A methionine sits midway along a strand of the target, where a helix and a strand of the binder meet it. The target is a bacterial carbohydrate kinase FGGY C-terminal domain-containing protein, and its partner is a 64-residue minibinder.

Target sequence: MARDVGPQVGPKNTYGTGAFLLLNTGEEAVPSTRGLLTTAACNKKGGLAYAFKGLSFLAGAAIQWLRDGLGLLETAEQSEAMAKSVKDNSGVYFVPAFVGLGAPHWVPDARGMLAGLTRGTKREHIVRAALEAMAYGTMDVLQTMEEEADLETQELRVDGGAALNDWLMQFQADVLGVRYSTRNRKNPPP

Starting binder: PRLSPADIYKKLLKIIAWFVNGDDDLTEDDIYEFLEELAESSDDGDTVTFLVLFDDGIYVFTFR

Predicted starting complex, target first:
Amino acid sequence: MARDVGPQVGPKNTYGTGAFLLLNTGEEAVPSTRGLLTTAACNKKGGLAYAFKGLSFLAGAAIQWLRDGLGLLETAEQSEAMAKSVKDNSGVYFVPAFVGLGAPHWVPDARGMLAGLTRGTKREHIVRAALEAMAYGTMDVLQTMEEEADLETQELRVDGGAALNDWLMQFQADVLGVRYSTRNRKNPPP
Amino acid sequence: PRLSPADIYKKLLKIIAWFVNGDDDLTEDDIYEFLEELAESSDDGDTVTFLVLFDDGIYVFTFR
Repeated sequence: MARDVGPQVGPKNTYGTGAFLLLNTGEEAVPSTRGLLTTAACNKKGGLAYAFKGLSFLAGAAIQWLRDGLGLLETAEQSEAMAKSVKDNSGVYFVPAFVGLGAPHWVPDARGMLAGLTRGTKREHIVRAALEAMAYGTMDVLQTMEEEADLETQELRVDGGAALNDWLMQFQADVLGVRYSTRNRKNPPP
Repeated sequence: PRLSPADIYKKLLKIIAWFVNGDDDLTEDDIYEFLEELAESSDDGDTVTFLVLFDDGIYVFTFR
């Protein structure tokens, strides 16, 4: 079922176990040679519109695995405080490509990598590296979309569970060089 | 020359692709040099470890 991505709205980034981006490309489909999908959608007037769809496998599943597989945290919500408790990743990088790498790399046989470990590495560094990887995965997809569609993005609309993590949203915005908007449960509606 | 965290991440993705596909743009020596540079930049005498997972096993790189 095609989703409506209106031309007045910038790209949308949805975080769940995986993540995806949608970017409206207008009334003509834009081909991709780097693993983006083109999907048909309806514009506001019921006419045919097209969008890029890009998938990132580097998303909520990373935190889920750290919680359930390694026991480094008890709840996904703890990840924000853990990331803020250290000044940086201390050289630790986590690529949670457990089911492969999506666009633009499309390396389906890729698996995970945990790099930069020392005796001083703490669980907070690993959790922070996982959150950073989510942002980098989104960066890869968005940059590919911008290059192939010849567009520049100034704002990114973000939703899903990870959008509740303000540290992550700001880190991602900084990495992407964009502004963001999200629904924030920490600021409930009036 | 110092790489940004984002550039380091991108380089690690290329290393993963090299392990899977044998990317012609990188050599084994290039991989070792990069990993060694990362270990030196983050290391005050501690051993630095890199774990790379594959379907057929785990590659473990240790430096110092």

That methionine is target M113. The binder's first helix covers a largely hydrophobic surface beside it, while its first strand pairs with the target's through backbone hydrogen bonds. All structures and binding effects here are computed, not measured. Each variant is built on the baseline, the best design so far.

## Variant 1: N21S and V48L

Binder N21 grazes target V107, and V48 rests on target G116. The substitutions leave the predicted hold looser than the baseline's. No reliable complex emerges, so crowding by the longer leucine is only a possibility.

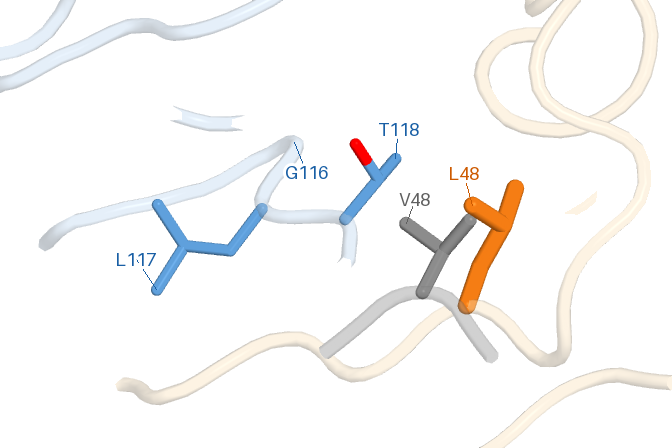
V48L beside target G116, L117 and T118, with the old side chain gray, the new one orange and target residues blue. In every panel, a dashed line is a polar contact in that particular model; some don't hold up in repeat predictions, and the text doesn't count them.

## Variant 2: P5V, I16L and L53V

Binder P5 touches target Y93, I16 meets target V95, A110 and M113, and L53 pairs with target G112. Against the baseline, this variant ranks lower for predicted binding. Its placement is uncertain, and no single substitution can be blamed.

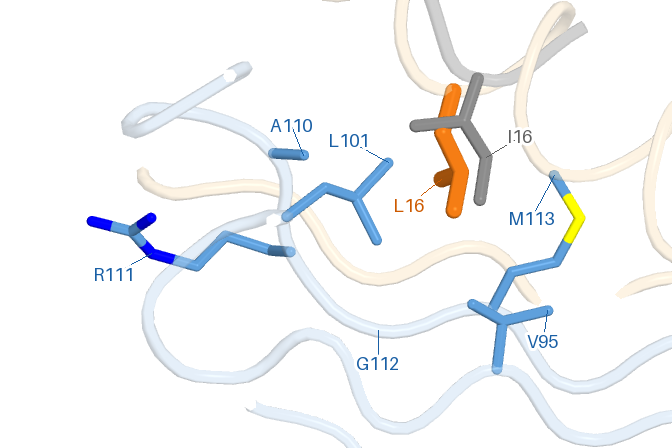
I16L among target V95, A110 and M113.

## Variant 3: L12F, I16F and L53F

Binder L12 lies against target Y93, M113 and A115, with I16 also on M113 and L53 on target G112. With three phenylalanines, predicted affinity falls. The rings may be too bulky, though no dependable model confirms this.

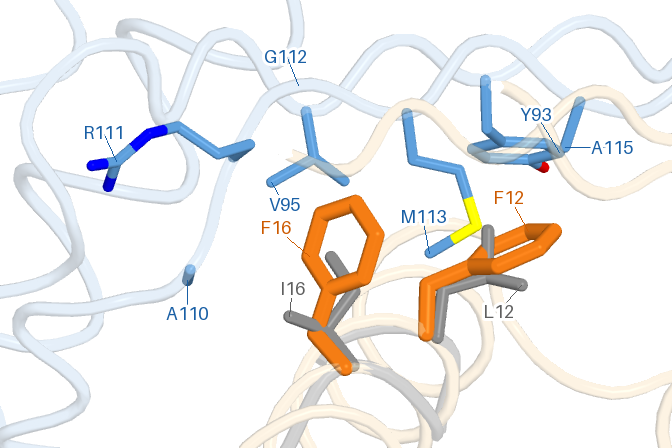
I16F and L12F near target Y93, V95 and M113.

## Variant 4: Y9F, D46G and L53Q

Binder Y9 contacts target V95, A133 and Y136, D46 skims the target loop around R119, and L53 meets target G112. Incorporating these substitutions is expected to reduce affinity. Without a settled pose, the lost hydroxyl, more flexible loop and more polar strand cannot be told apart as causes.

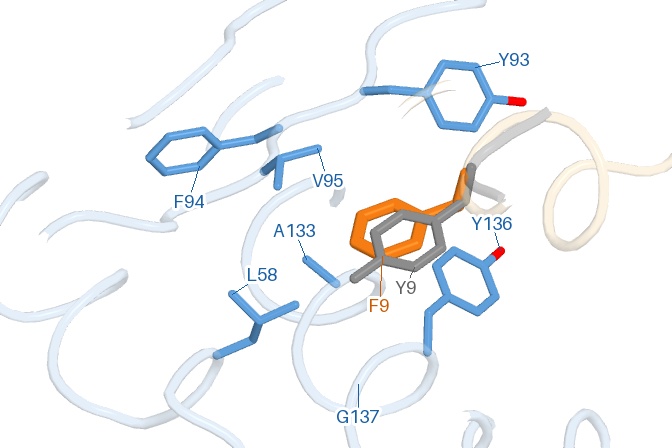
Y9F beside target V95, A133 and Y136.

## Variant 5: S42Q

S42, in the binder's second helix, hardly reaches target T118. Glutamine tightens the predicted hold and joins the baseline. It hydrogen-bonds to the target backbone at S90 and G116 and lies against G91 and G116. Its extra length probably brings a polar group to backbone that serine cannot reach.

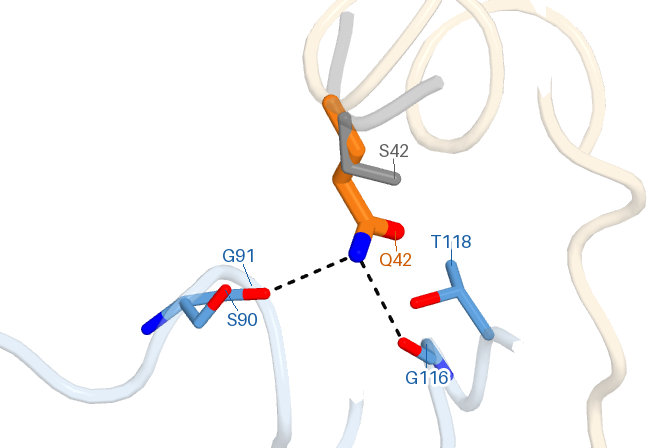
S42Q with target S90, G91, G116 and T118.

## Variant 6: L12V and L53M

Binder L12 touches target Y93 and M113, while L53 sits on target G112. This variant ranks far below the baseline for predicted binding. The complex is not reliably modelled, but valine is shorter than leucine and less suited to helices, which may contribute.

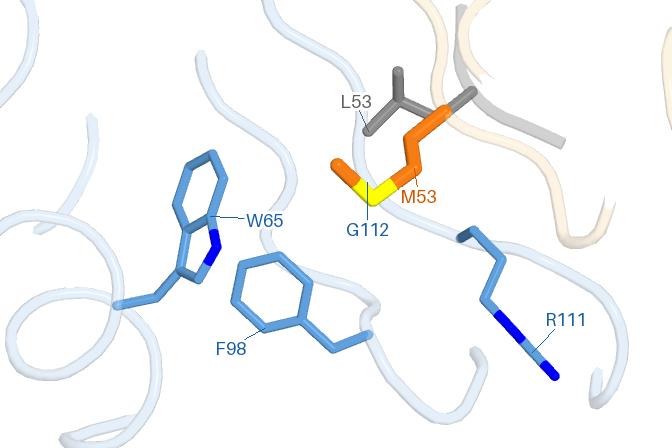
L53M near target F98, R111 and G112.

## Variant 7: D55G

D55, in a binder loop, forms a salt bridge with target R111. With glycine there, computed affinity falls. The position keeps no steady target contact, suggesting that the charge pair helps anchor this end of the strand.

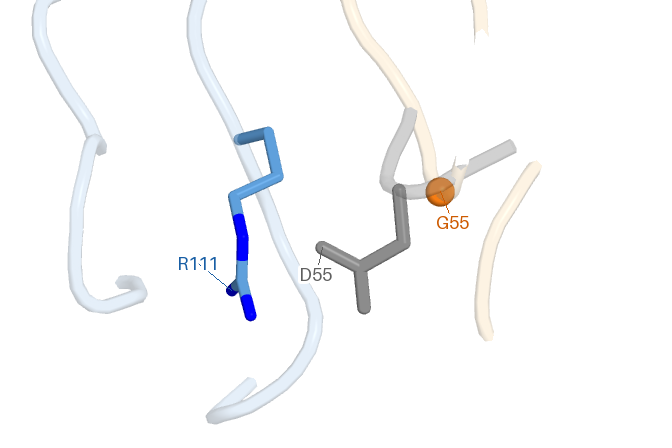
D55G opposite target R111.

## Variant 8: Y9W, L13Y and L51F

Binder Y9 meets target V95 and Y136, L13 meets target V95, L101 and H105, and L51 pairs with target L114. Enlarging all three is predicted to reduce affinity sharply. Overpacking is plausible, but there is no trustworthy structure to inspect.

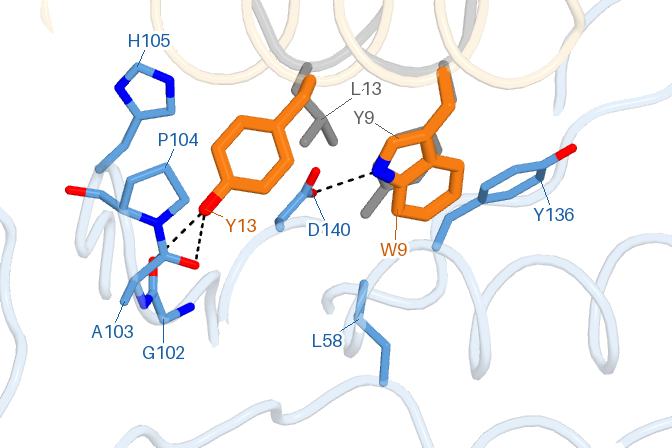
Y9W and L13Y near target H105, Y136 and D140.

## Variant 9: L13K

Binder L13 occupies the patch formed by target V95, L101 and H105. Lysine leaves the modelled hold looser. It keeps the latter two contacts and gains a salt bridge to target D140, but loses V95, and other contacts shift. The charge pair probably fails to repay the cost of drawing a charge out of water into hydrophobic surroundings.

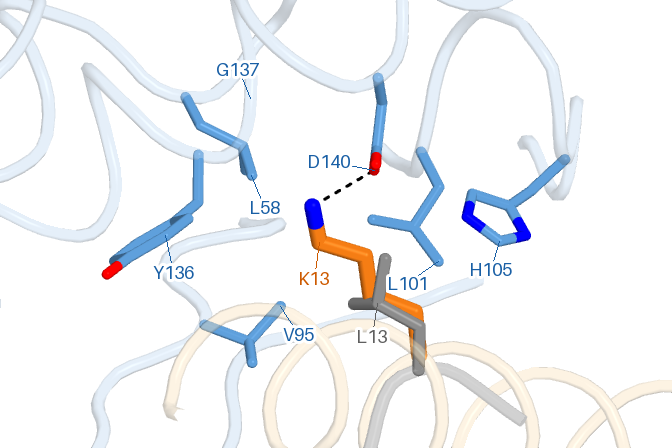
L13K among target V95, L101, H105 and D140.

## Variant 10: Y9T

The ring of binder Y9 lies against target V95 and Y136. The threonine variant ranks far below the baseline for predicted binding. No convincing pose remains, and this lone substitution suggests that a small, branched side chain cannot replace the ring's broad surface.

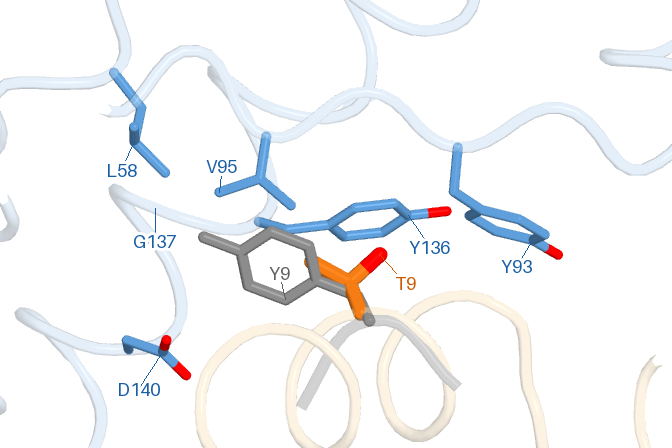
Y9T beside target Y93, V95 and Y136.

## Variant 11: I16L and T47P

Binder I16 contacts target V95, A110 and M113, while loop residue T47 brushes target L117 and T118. With both substitutions, predicted affinity rises greatly, and both enter the baseline.

L16 trades target M113 for G112, and P47 stays peripheral. Binder V20, L51 and D55 gain packing, while D46 and I16's strand neighbour across the interface, V52, lose some. Leucine may seat the helix better, and proline may stiffen the loop. Neither is isolated, and I16L also appears in the lower-ranked variant 2, so its companions matter.

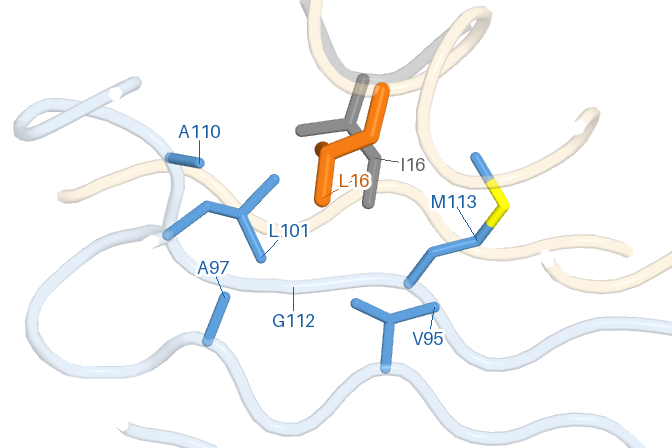
I16L near target V95, A110, G112 and M113.

## Variant 12: L13Y, N21I and F50M

Binder L13 touches target V95, L101 and H105, N21 grazes target V107, and F50 covers target A115 and G116. Incorporating the three is expected to reduce affinity. Y13 adds target L58, I21 remains marginal, and M50 exchanges target G116 for M113. Binder K10 and L12 lose target M139 and A115 respectively, hinting that tyrosine nudges the helix aside.

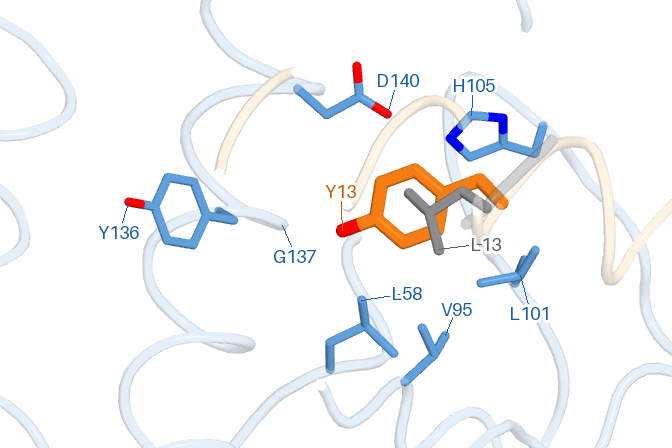
L13Y among target L58, V95, L101 and H105.

## Variant 13: A17I, N21K and V52I

Binder A17 and N21 scarcely reach target V107, and V52 only skims target G112 and M113. The substitutions tighten the predicted hold, and all three are carried forward. I17 now meets target L101, H105 and V107, K21 leans on V107, and I52 reaches target M113. The larger side chains probably cover unused hydrophobic surface, outweighing some contacts lost elsewhere on the helix, though their separate shares are unknown.

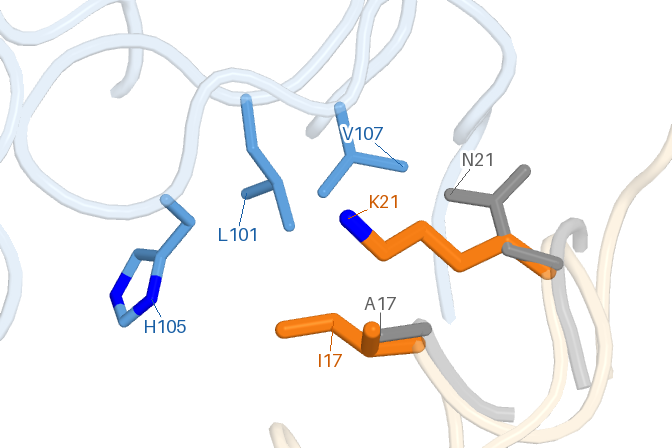
A17I and N21K beside target L101, H105 and V107.

## Variant 14: D46E and L51F

Binder D46 now forms a salt bridge with target R119, and L51 nestles against target L114 and L117. This variant ranks far below the baseline for predicted binding. E46 touches target T118 instead of bridging, and F51 keeps its backbone bond to target L114 but loses the packing there. Either loss could matter: preserving charge or hydrophobicity does not preserve fit.

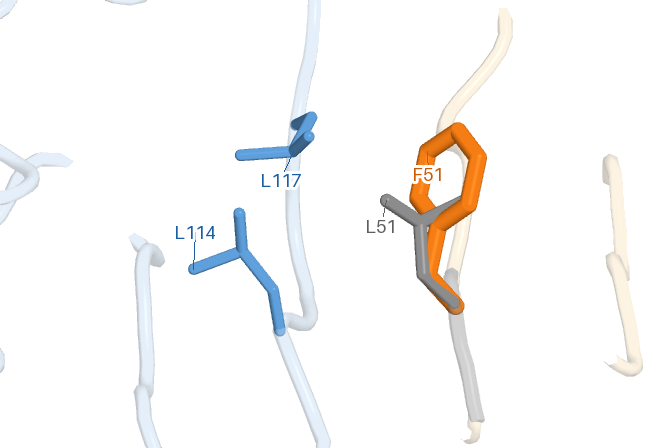
L51F beside target L114 and L117.

## Variant 15: L13I, P47V and F50A

Binder L13 contacts target L101 and H105, P47 brushes target L117 and T118, and F50 covers target A115 and G116. With these substitutions, computed affinity falls steeply. I13 gains target V95 and V47 stays peripheral, but A50 loses target G116, and neighbouring strand contacts disappear. Losing the ring, the rigid proline or both may loosen the strand.

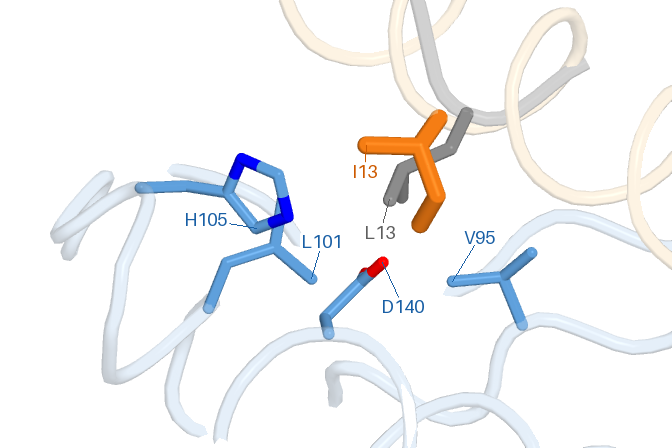
L13I among target V95, L101 and H105.

## What the target wants

The best design is variant 13, carrying I16L, A17I, N21K, S42Q, T47P and V52I. Its interface is confidently modelled, and its predicted binding is far better than the starting design's.

Final binder: PRLSPADIYKKLLKILIWFVKGDDDLTEDDIYEFLEELAESQDDGDPVTFLILFDDGIYVFTFR

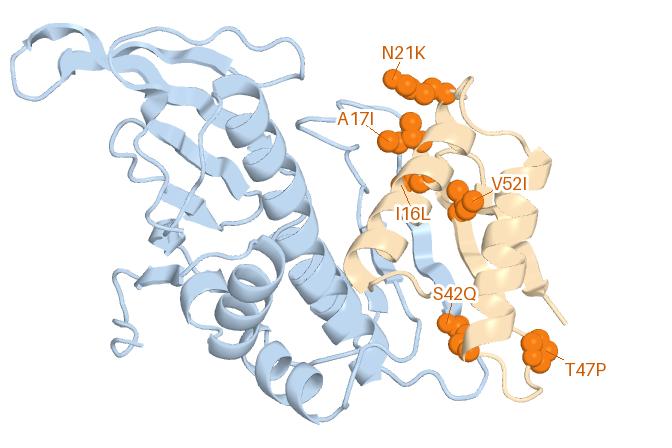
The final complex, with the target pale blue, the binder pale orange and side chains that differ from the start as orange spheres.

The predictions favor a binder helix with tyrosine at 9, leucines at 12, 13 and 16, and isoleucine at 17, covering the target from Y93 and Y136 across to V107. They also favor a strand paired through binder positions 49, 51 and 53, with hydrophobic F50, L51, I52 and L53, preceded by proline at 47. At the edges, binder Q42 reaches target backbone, while D46 and D55 meet target R119 and R111.

They disfavor threonine at 9, lysine at 13 and removal of the acid at 55. Less certainly, because those substitutions come in groups, they disfavor shrinking position 12 or 50 and adding aromatic rings at 12, 13, 16, 51 or 53.